# Nanobody mutations against an archaeal arsenate reductase

The nanobody covered a mostly helical surface of the archaeal arsenate reductase ArsC, formed by one stretch near the N-terminus and another at the C-terminus. Leucines and a proline lay there among charged and polar side chains. All structures were modeled, so every effect on binding below is a prediction rather than a measurement.

Target sequence: MKLYHNPRCSKSRQTLDLVNNESPEIVLYLKNPLSKQQIKDLITRLKDPISELIRWGDKEAPNKPEHIDSGVIIDILVENPKLMQRPILDNGKVAIICRPPEKSLDLF

Starting nanobody: DVQLQESGGGLVQAGGSLRLSCAASGSTSDLKYQGWWRQAPGKEREFVARIKRDGSTRLADSVKGRFTISIDSAENTLALQMNRLKPEDTAVYYCFAYDGRDYWGQGTQVTVSS

Predicted complex (target, then binder):
């Protein structure tokens, strides 16, 4: 089980507290950015719509395209890992965006 | 828009009970999650309990067996029954709801004296 975590994000810290007893691997994706293949693999497990993986409201985000496929998502996140939505809980089969944080409890 | 109003907080001795209520008004038909969070002085807000639209519940490990979350759909009222209260349960308790946006109540103080 992996938690894609940003310690500066309150929802990410709240999710960590909820799942900590499950001993997740903490992925600090801003310090150690995901590879293109890792992003592709994450997208395949994501239960949420893939467009939600991007923080479109961030000032550094590009304009949201009409068509969003995995290629668009991968290109954005390789260039700017900050734009990845967080936190994400991934049990190796299914990944979910934990917004609100208590959504994480659905995965275990 | 959803508006949340808590009630039922107060002072109680350790081992005692309190029941918190949260009245929800506005556009409540699309709520996915409803629940309770709490914040002790100098600490971050922590999860207490939530109930989903299908009636399923989850509680924090620290309150399992002592607290019960429920909803009265006829009155649109969320409740938290708190039994066997401990001093470490002392906090401001916030009602929470989610429909794609976060909604919070103003908070109600619970103080558990030893």
């Amino acid at each position: 089980m992996k938690l894609y975590h940003n310690p500066r994000c309150s929802k990410s810290r709240q999710t960590l507290d909820l799942v900590n007893n499950e001993s997740p691997e903490i992925v600090l994706y801003l310090k150690n950015p995901l590879s293109k293949q890792q992003i592709k693999d994450l997208i395949t497990r994501l239960k949420d719509p893939i467009s939600e993986l991007i923080r479109w409201g961030d000032k550094e985000a590009p304009n949201k395209p009409e068509h969003i496929d995995s290629g668009v998502i991968i290109d954005i996140l390789v260039e700017n890992p900050k734009l990845m939505q967080r936190p994400i809980l991934d049990n190796g089969k299914v990944a979910i965006i934990c917004r609100p944080p208590e959504k994480s409890l659905d995965l275990f | 828009d959803v508006q949340l109003q808590e009630s039922g907080g107060g002072l109680v001795q350790a081992g005692g009970s309190l029941r918190l209520s949260c009245a929800a008004s506005g556009s409540t038909s699309d709520l996915k999650y409803q629940g309770w969070w709490r914040q002790a002085p100098g600490k971050e807000r922590e999860f207490v309990a939530r109930i989903k639209r299908d009636g399923s519940t989850r509680l924090a490990d620290s309150v399992k067996g002592r607290f019960t979350i429920s909803i009265d759909s006829a009155e649109n009222t969320l409740a938290l029954q708190m039994n066997r209260l401990k001093p470490e349960d002392t906090a401001v308790y916030y009602c929470f709801a989610y429909d794609g946006r976060d909604y919070w109540g103003q908070g109600t103080q619970v103080t558990v004296s030893s």

Numbering runs sequentially along each chain, without an antibody scheme. Mutations were always in the binder, and each candidate was built from and compared with the incumbent, the best design up to then.

## The CDRs around the target's C-terminal helix

The first candidate put valine in place of Arg50 and aspartate in place of Ser56, both in CDR2. Arg50 had lain against the target's Glu102 and formed a salt bridge with its Asp106, while Ser56 had no stable contact. Predicted binding was enhanced, and this became the incumbent.

The pose shifted: Val50 and Tyr33 settled against target Leu105, and the binder's Lys32 now paired with Asp106. Asp56 made no lasting contact, so valine was the likelier contributor, though this pair could not establish that.

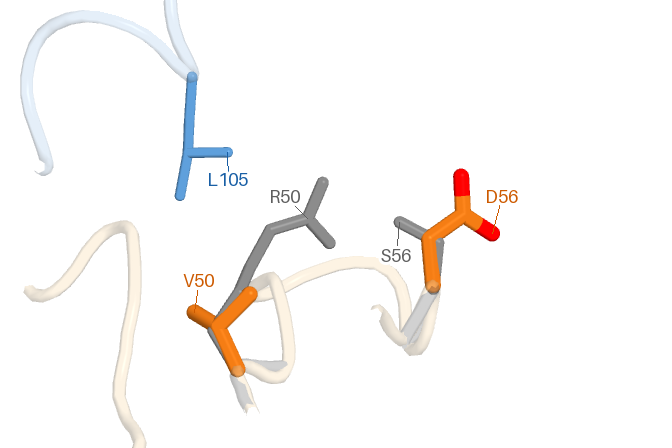
Valine in place of Arg50 and aspartate in place of Ser56 near target Leu105, with the old binder overlaid on the new pose, old side chains gray, new ones orange and target residues blue. Dashes in these pictures mark polar contacts in a single prediction; some don't hold up in repeat predictions, and the text doesn't count them.

Next came histidine in place of Tyr33, isoleucine in place of Leu59 and methionine in place of Tyr98. Tyr33 had hydrogen-bonded to the target's Leu105 and Asp106, Leu59's backbone to its Asn21, and Tyr98 had covered its Pro100, Glu102 and Lys103. The variant lost much of its predicted affinity.

His33 still reached both partners but lacked the bonds to their backbone, Ile59 lost Asn21, and Met98 touched only Glu102. Any of these losses could have mattered.

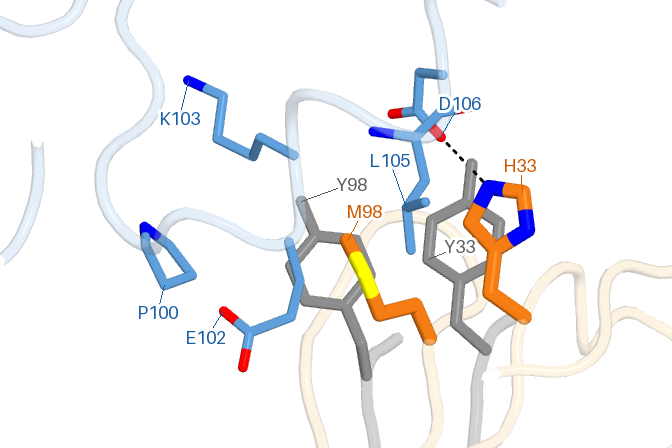
Histidine in place of Tyr33 and methionine in place of Tyr98, with target Pro100, Glu102, Lys103, Leu105 and Asp106.

Another candidate carried arginine in place of Val50, tyrosine in place of Arg58 and phenylalanine in place of Asp102. Val50 had touched target Leu105, Arg58 had bonded to the target's Leu18 backbone and Glu22, and Asp102 had rested on target Pro100. Binding was expected to fall far below the incumbent's. No reliable pose emerged, so contacts offered no explanation.

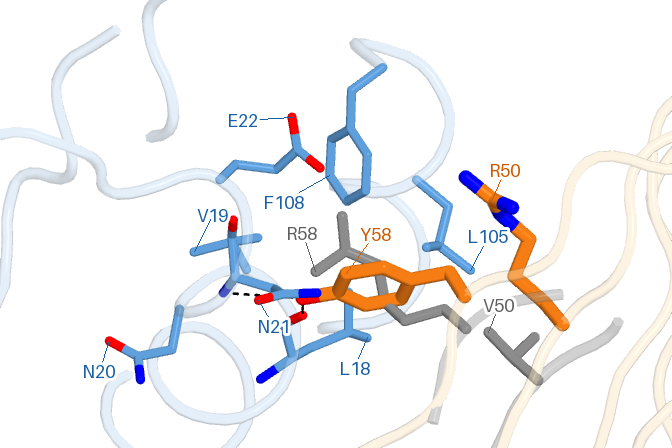
Tyrosine in place of Arg58 and arginine in place of Val50, with target Leu18, Asn21, Glu22, Leu105 and Phe108.

Glycine in place of Asp102 was tested alone. This CDR3 aspartate had sat on the target's Pro100, close to the like charge of the target's Glu102. Predicted binding was roughly preserved, and the incumbent stayed. Gly102 only grazed Pro100, so relief from repulsion may have been offset by lost packing.

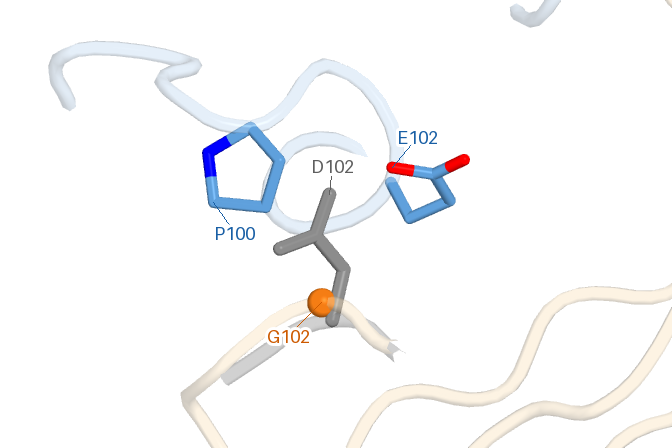
Glycine in place of the binder's Asp102, with target Pro100 and Glu102.

## CDR2 between the two target segments

Tryptophan in place of Lys52 removed a side chain that had hydrogen-bonded to the backbone of Phe108, the target's last residue. The variant was computed to lose a great deal of affinity, and its pose was uncertain. A rigid, bulky indole plausibly could not stand in for a flexible, positively charged donor at the chain's end.

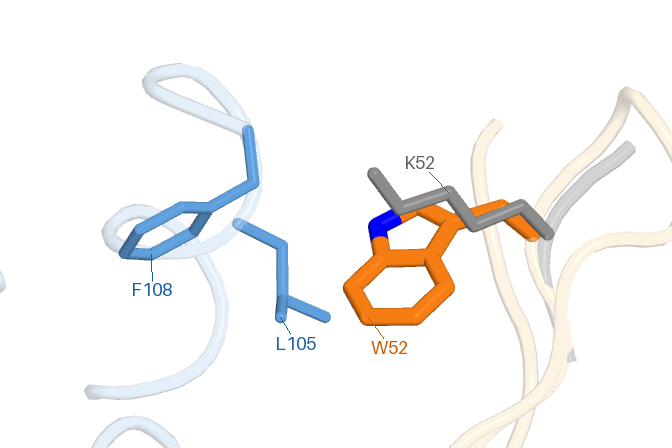
Tryptophan in place of Lys52, overlaid on the incumbent's pose, with target Leu105 and Phe108.

The following candidate combined arginine in place of Val50, histidine in place of Arg58 and isoleucine in place of Asp102. The old residues had contacted, respectively, the target's Leu105, its Leu18 and Glu22, and its Pro100. Binding was expected to increase, and all three mutations entered the incumbent.

Arg50 bonded to target Leu18 and Asn21, His58 lay along target Asp17, Leu18, Asn20 and Asn21, and Ile102 leaned on target Glu102. The binder's Lys32 salt bridge and Tyr33's bonds to the target backbone disappeared. Swapping a repelling charge for a side chain that could still pack may have helped, but no mutation was isolated.

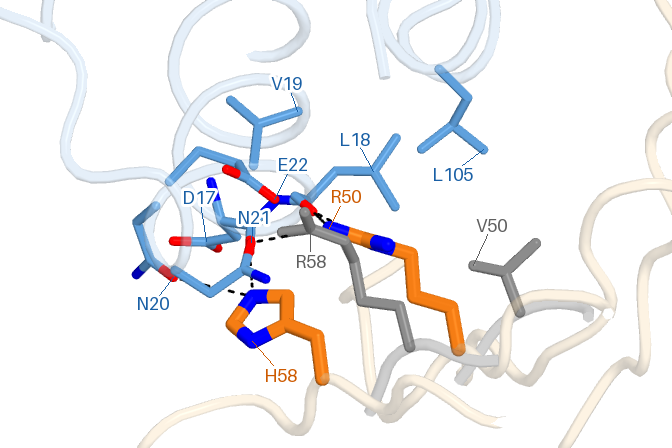
Histidine in place of Arg58 and arginine in place of Val50, with target Asp17, Leu18, Asn20, Asn21, Glu22 and Leu105.

Methionine in place of Tyr33 was then paired with tyrosine in place of Arg50. Both old residues had touched target Leu105, and Arg50 had also bonded to target Leu18 and Asn21. Predicted binding was greatly diminished.

Both new side chains reached target Phe108, but the binder's framework Trp37 lost the target's Leu18 and Glu102. The added contacts apparently did not compensate for disturbing that framework packing.

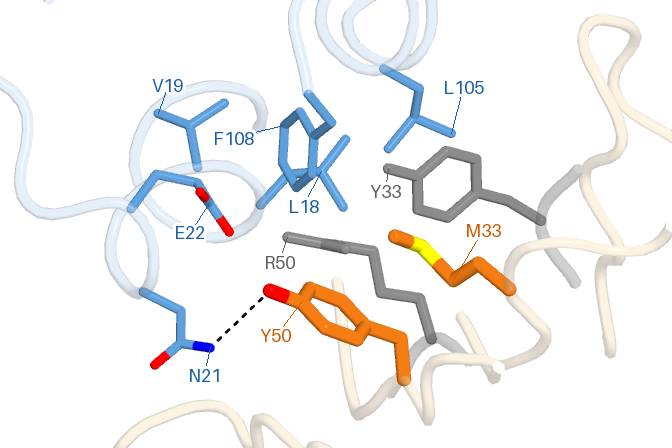
Tyrosine in place of Arg50 and methionine in place of Tyr33, with target Leu18, Asn21, Leu105 and Phe108.

Valine in place of Arg50, this time alone, gave up the same hydrogen bonds to target Leu18 and Asn21. The variant gained predicted affinity and took over as incumbent.

Val50 touched only target Leu105, but the pose shifted, restoring Lys32's salt bridge to target Asp106 and Tyr33's bonds to the target backbone. A small hydrophobic side chain probably left room for CDR1 to seat against the C-terminal helix. The benefit of valine here seemed to come largely through its neighbors.

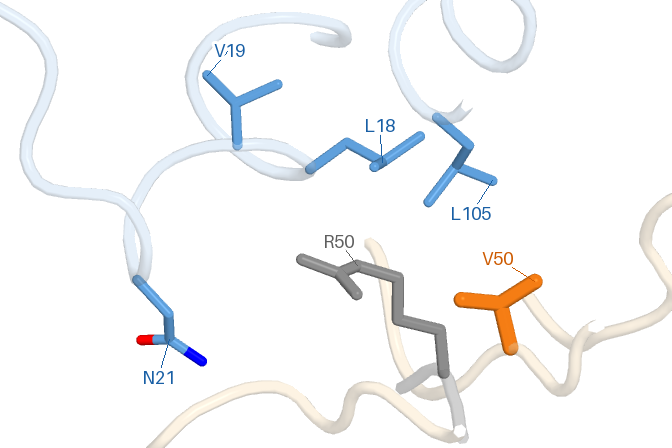
Valine in place of Arg50, with target Leu18, Asn21 and Leu105.

## The contacts from Pro100 to Phe108 of the target

One candidate brought together phenylalanine in place of Tyr33, serine in place of His58 and isoleucine in place of Tyr98. Tyr33 had bonded to the target's Leu105 and Asp106, His58 now rested on its Phe108, and Tyr98 on its Pro100 and Lys103. Binding was expected to decrease steeply, with no dependable pose. Losing a hydroxyl and two rings at once left several possible causes.

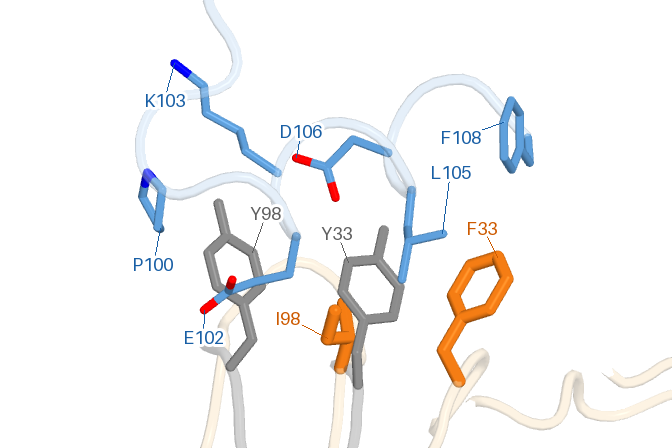
Phenylalanine in place of Tyr33 and isoleucine in place of Tyr98, with target Pro100, Lys103, Leu105 and Asp106.

Arginine in place of Lys52 came with leucine in place of Ile102. Lys52 had bonded to the backbone of target Leu105 and Phe108 and lain against Leu105, while Ile102 had touched target Pro100 and Glu102. Modeled binding was diminished. Arg52 kept the hydrogen bonds but not the packing, and Leu102 kept both partners, so the contacts explained little.

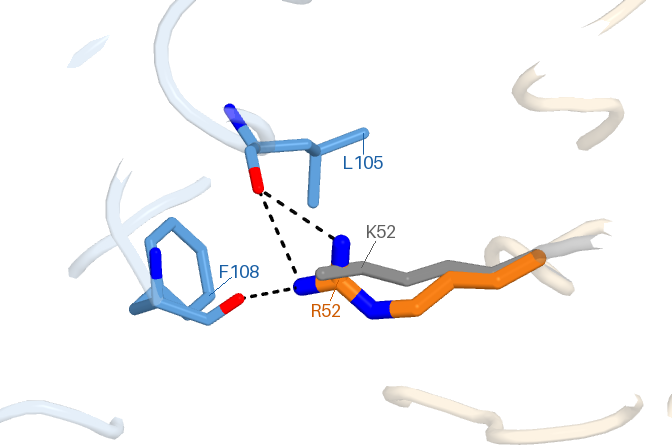
Arginine in place of Lys52, with target Leu105 and Phe108.

Then came valine in place of Leu59, whose backbone had bonded to target Asn21, and leucine in place of Tyr98, which had covered target Pro100 and Lys103. The variant's predicted affinity dropped sharply, and no trustworthy pose was found. Leucine lacks the flat face that aromatic rings offer proline, although valine's branching near the backbone could also have contributed.

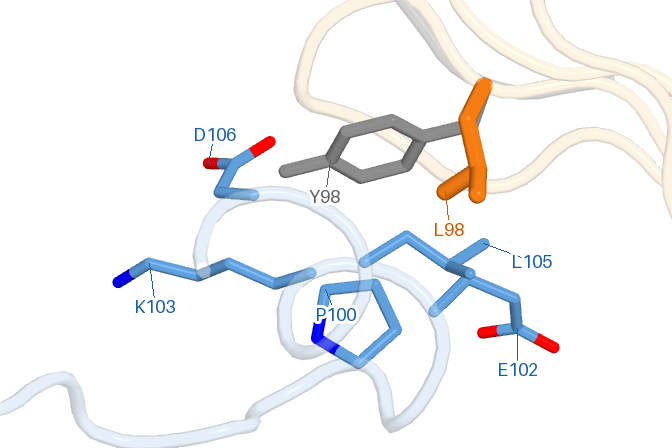
Leucine in place of Tyr98, overlaid on the incumbent's pose, with target Pro100, Glu102 and Lys103.

A further candidate had tyrosine in place of Lys32, serine in place of Tyr33 and glutamate in place of Phe96. The first two had held target Asp106, and Phe96 had lain against target Glu102. Binding was expected to fall far short of the incumbent's, and the pose was unresolved. Plausibly, the mutations both loosened the hold on Asp106 and set one acid against another.

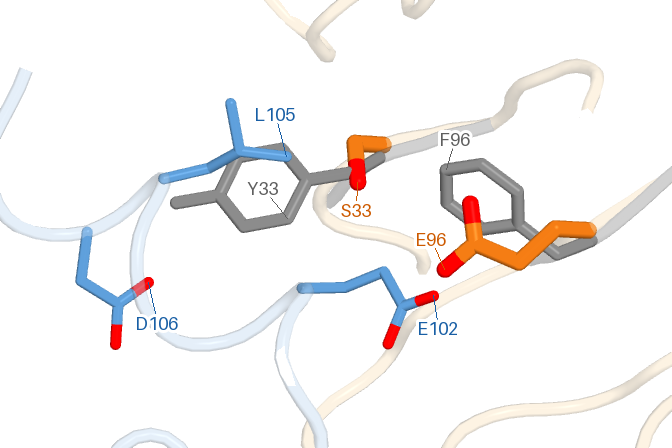
Serine in place of Tyr33 and glutamate in place of Phe96, overlaid on the incumbent's pose, with target Glu102, Leu105 and Asp106.

Tryptophan in place of Tyr33 probed that position alone. The tyrosine had touched target Leu105 and bonded to the Leu105 and Asp106 backbone, as well as to the Asp106 side chain. Predicted binding was diminished.

Trp33 lay against target Leu105 and Phe108 without those hydrogen bonds. The pose moved, and Lys32 and Val50 lost their target partners. Extra hydrophobic area evidently did not replace tyrosine's fit and polar contacts.

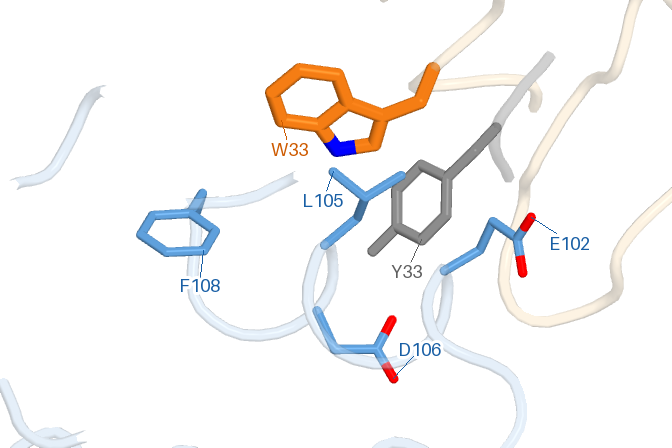
Tryptophan in place of Tyr33, with target Glu102, Leu105, Asp106 and Phe108.

## The rim of the interface

Arginine in place of Lys32, arginine in place of Leu59 and tryptophan in place of Tyr98 arrived together. The originals had engaged, in order, the target's Asp106, its Asn21, and its Pro100 and Lys103. The variant was predicted to lose affinity heavily. Yet each replacement kept those partners, so the contacts did not account for the result.

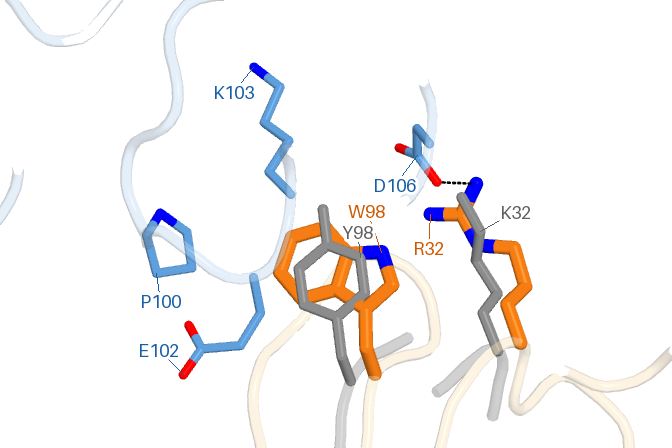
Tryptophan in place of Tyr98 and arginine in place of Lys32, with target Pro100, Lys103 and Asp106.

Asparagine in place of His58 removed the ring that had rested on target Phe108. Binding was expected to decrease greatly.

Asn58 bonded instead to target Leu18 and Asn21, while the binder's Lys52 lost target Leu105 and its Phe47 lost a backbone bond to target Asp17. This suggested that histidine's packing helped hold CDR2 at the target's C-terminus, and that new hydrogen bonds elsewhere were a poor exchange.

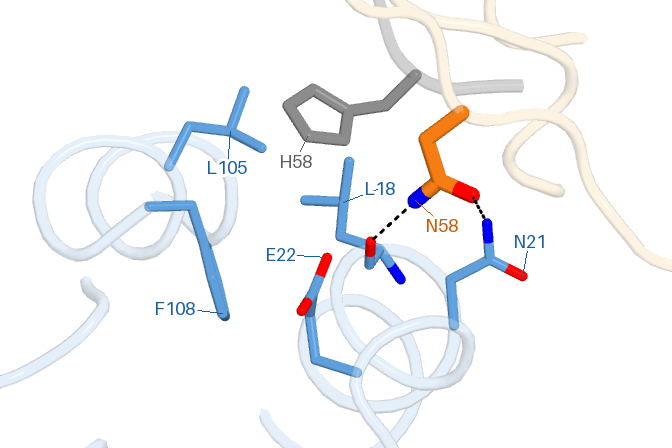
Asparagine in place of His58, with target Leu18, Asn21, Leu105 and Phe108.

Arginine in place of Lys52 was also combined with phenylalanine in place of Tyr98. Lys52 had held target Leu105 and Phe108, and Tyr98 target Pro100 and Lys103. Computed binding was diminished, although both replacements retained those contacts and the cause remained unclear. Both Arg52 candidates fell short, but neither tested it alone.

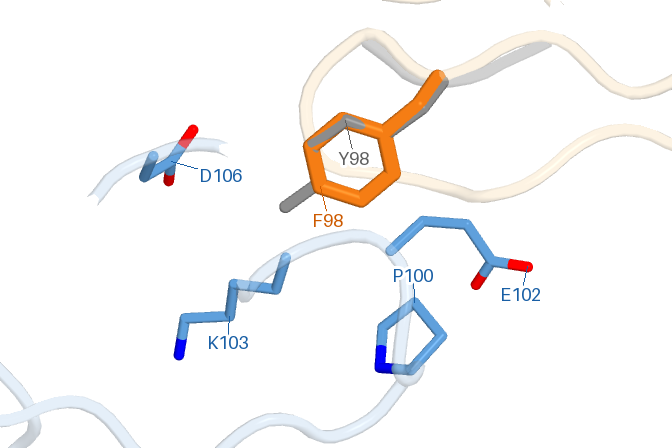
Phenylalanine in place of Tyr98, with target Pro100, Glu102, Lys103 and Asp106.

## What the target wanted from a binder

The best design was the eighth candidate, which differed from the start by Val50, Asp56, His58 and Ile102. It had a confidently modeled interface and far better predicted binding than the starting nanobody.

Final nanobody: DVQLQESGGGLVQAGGSLRLSCAASGSTSDLKYQGWWRQAPGKEREFVAVIKRDGDTHLADSVKGRFTISIDSAENTLALQMNRLKPEDTAVYYCFAYDGRIYWGQGTQVTVSS

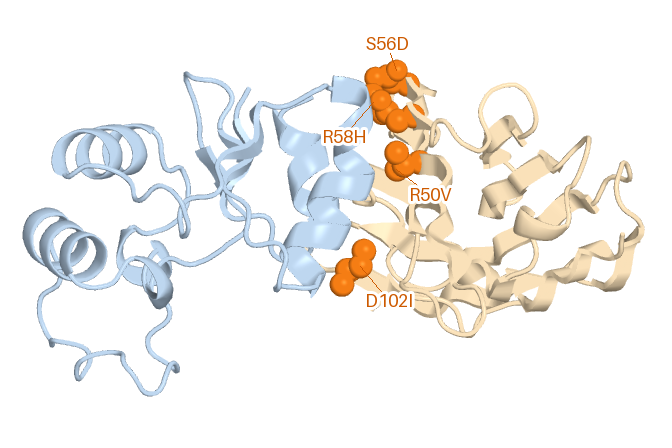
The whole final complex, with the target pale blue, the binder pale orange and side chains that differ from the start as orange spheres.

The predictions favored a close fit around the target's Leu105, Asp106 and Phe108. On the binder, that meant a positive charge at 32, a hydrogen-bonding tyrosine at 33, a small hydrophobic residue at 50, lysine at 52 and histidine at 58. Against the target's Pro100, Glu102 and Lys103, they favored keeping aromatic Phe96 and Tyr98 alongside aliphatic Ile102, though that evidence came from combined mutations. Asp56 had no demonstrated role.

The binder's Trp37, Glu44, Phe47 and Leu59 backbone held the target's N-terminal helical stretch, but only position 59 was varied, and never alone.

The clearest things to avoid were tryptophan at 33 or 52, asparagine at 58, and arginine at 50 once His58 and Ile102 were present. In these models, added bulk or new hydrogen bonds did not pay when they cost the binder its hold on the target's C-terminal residues.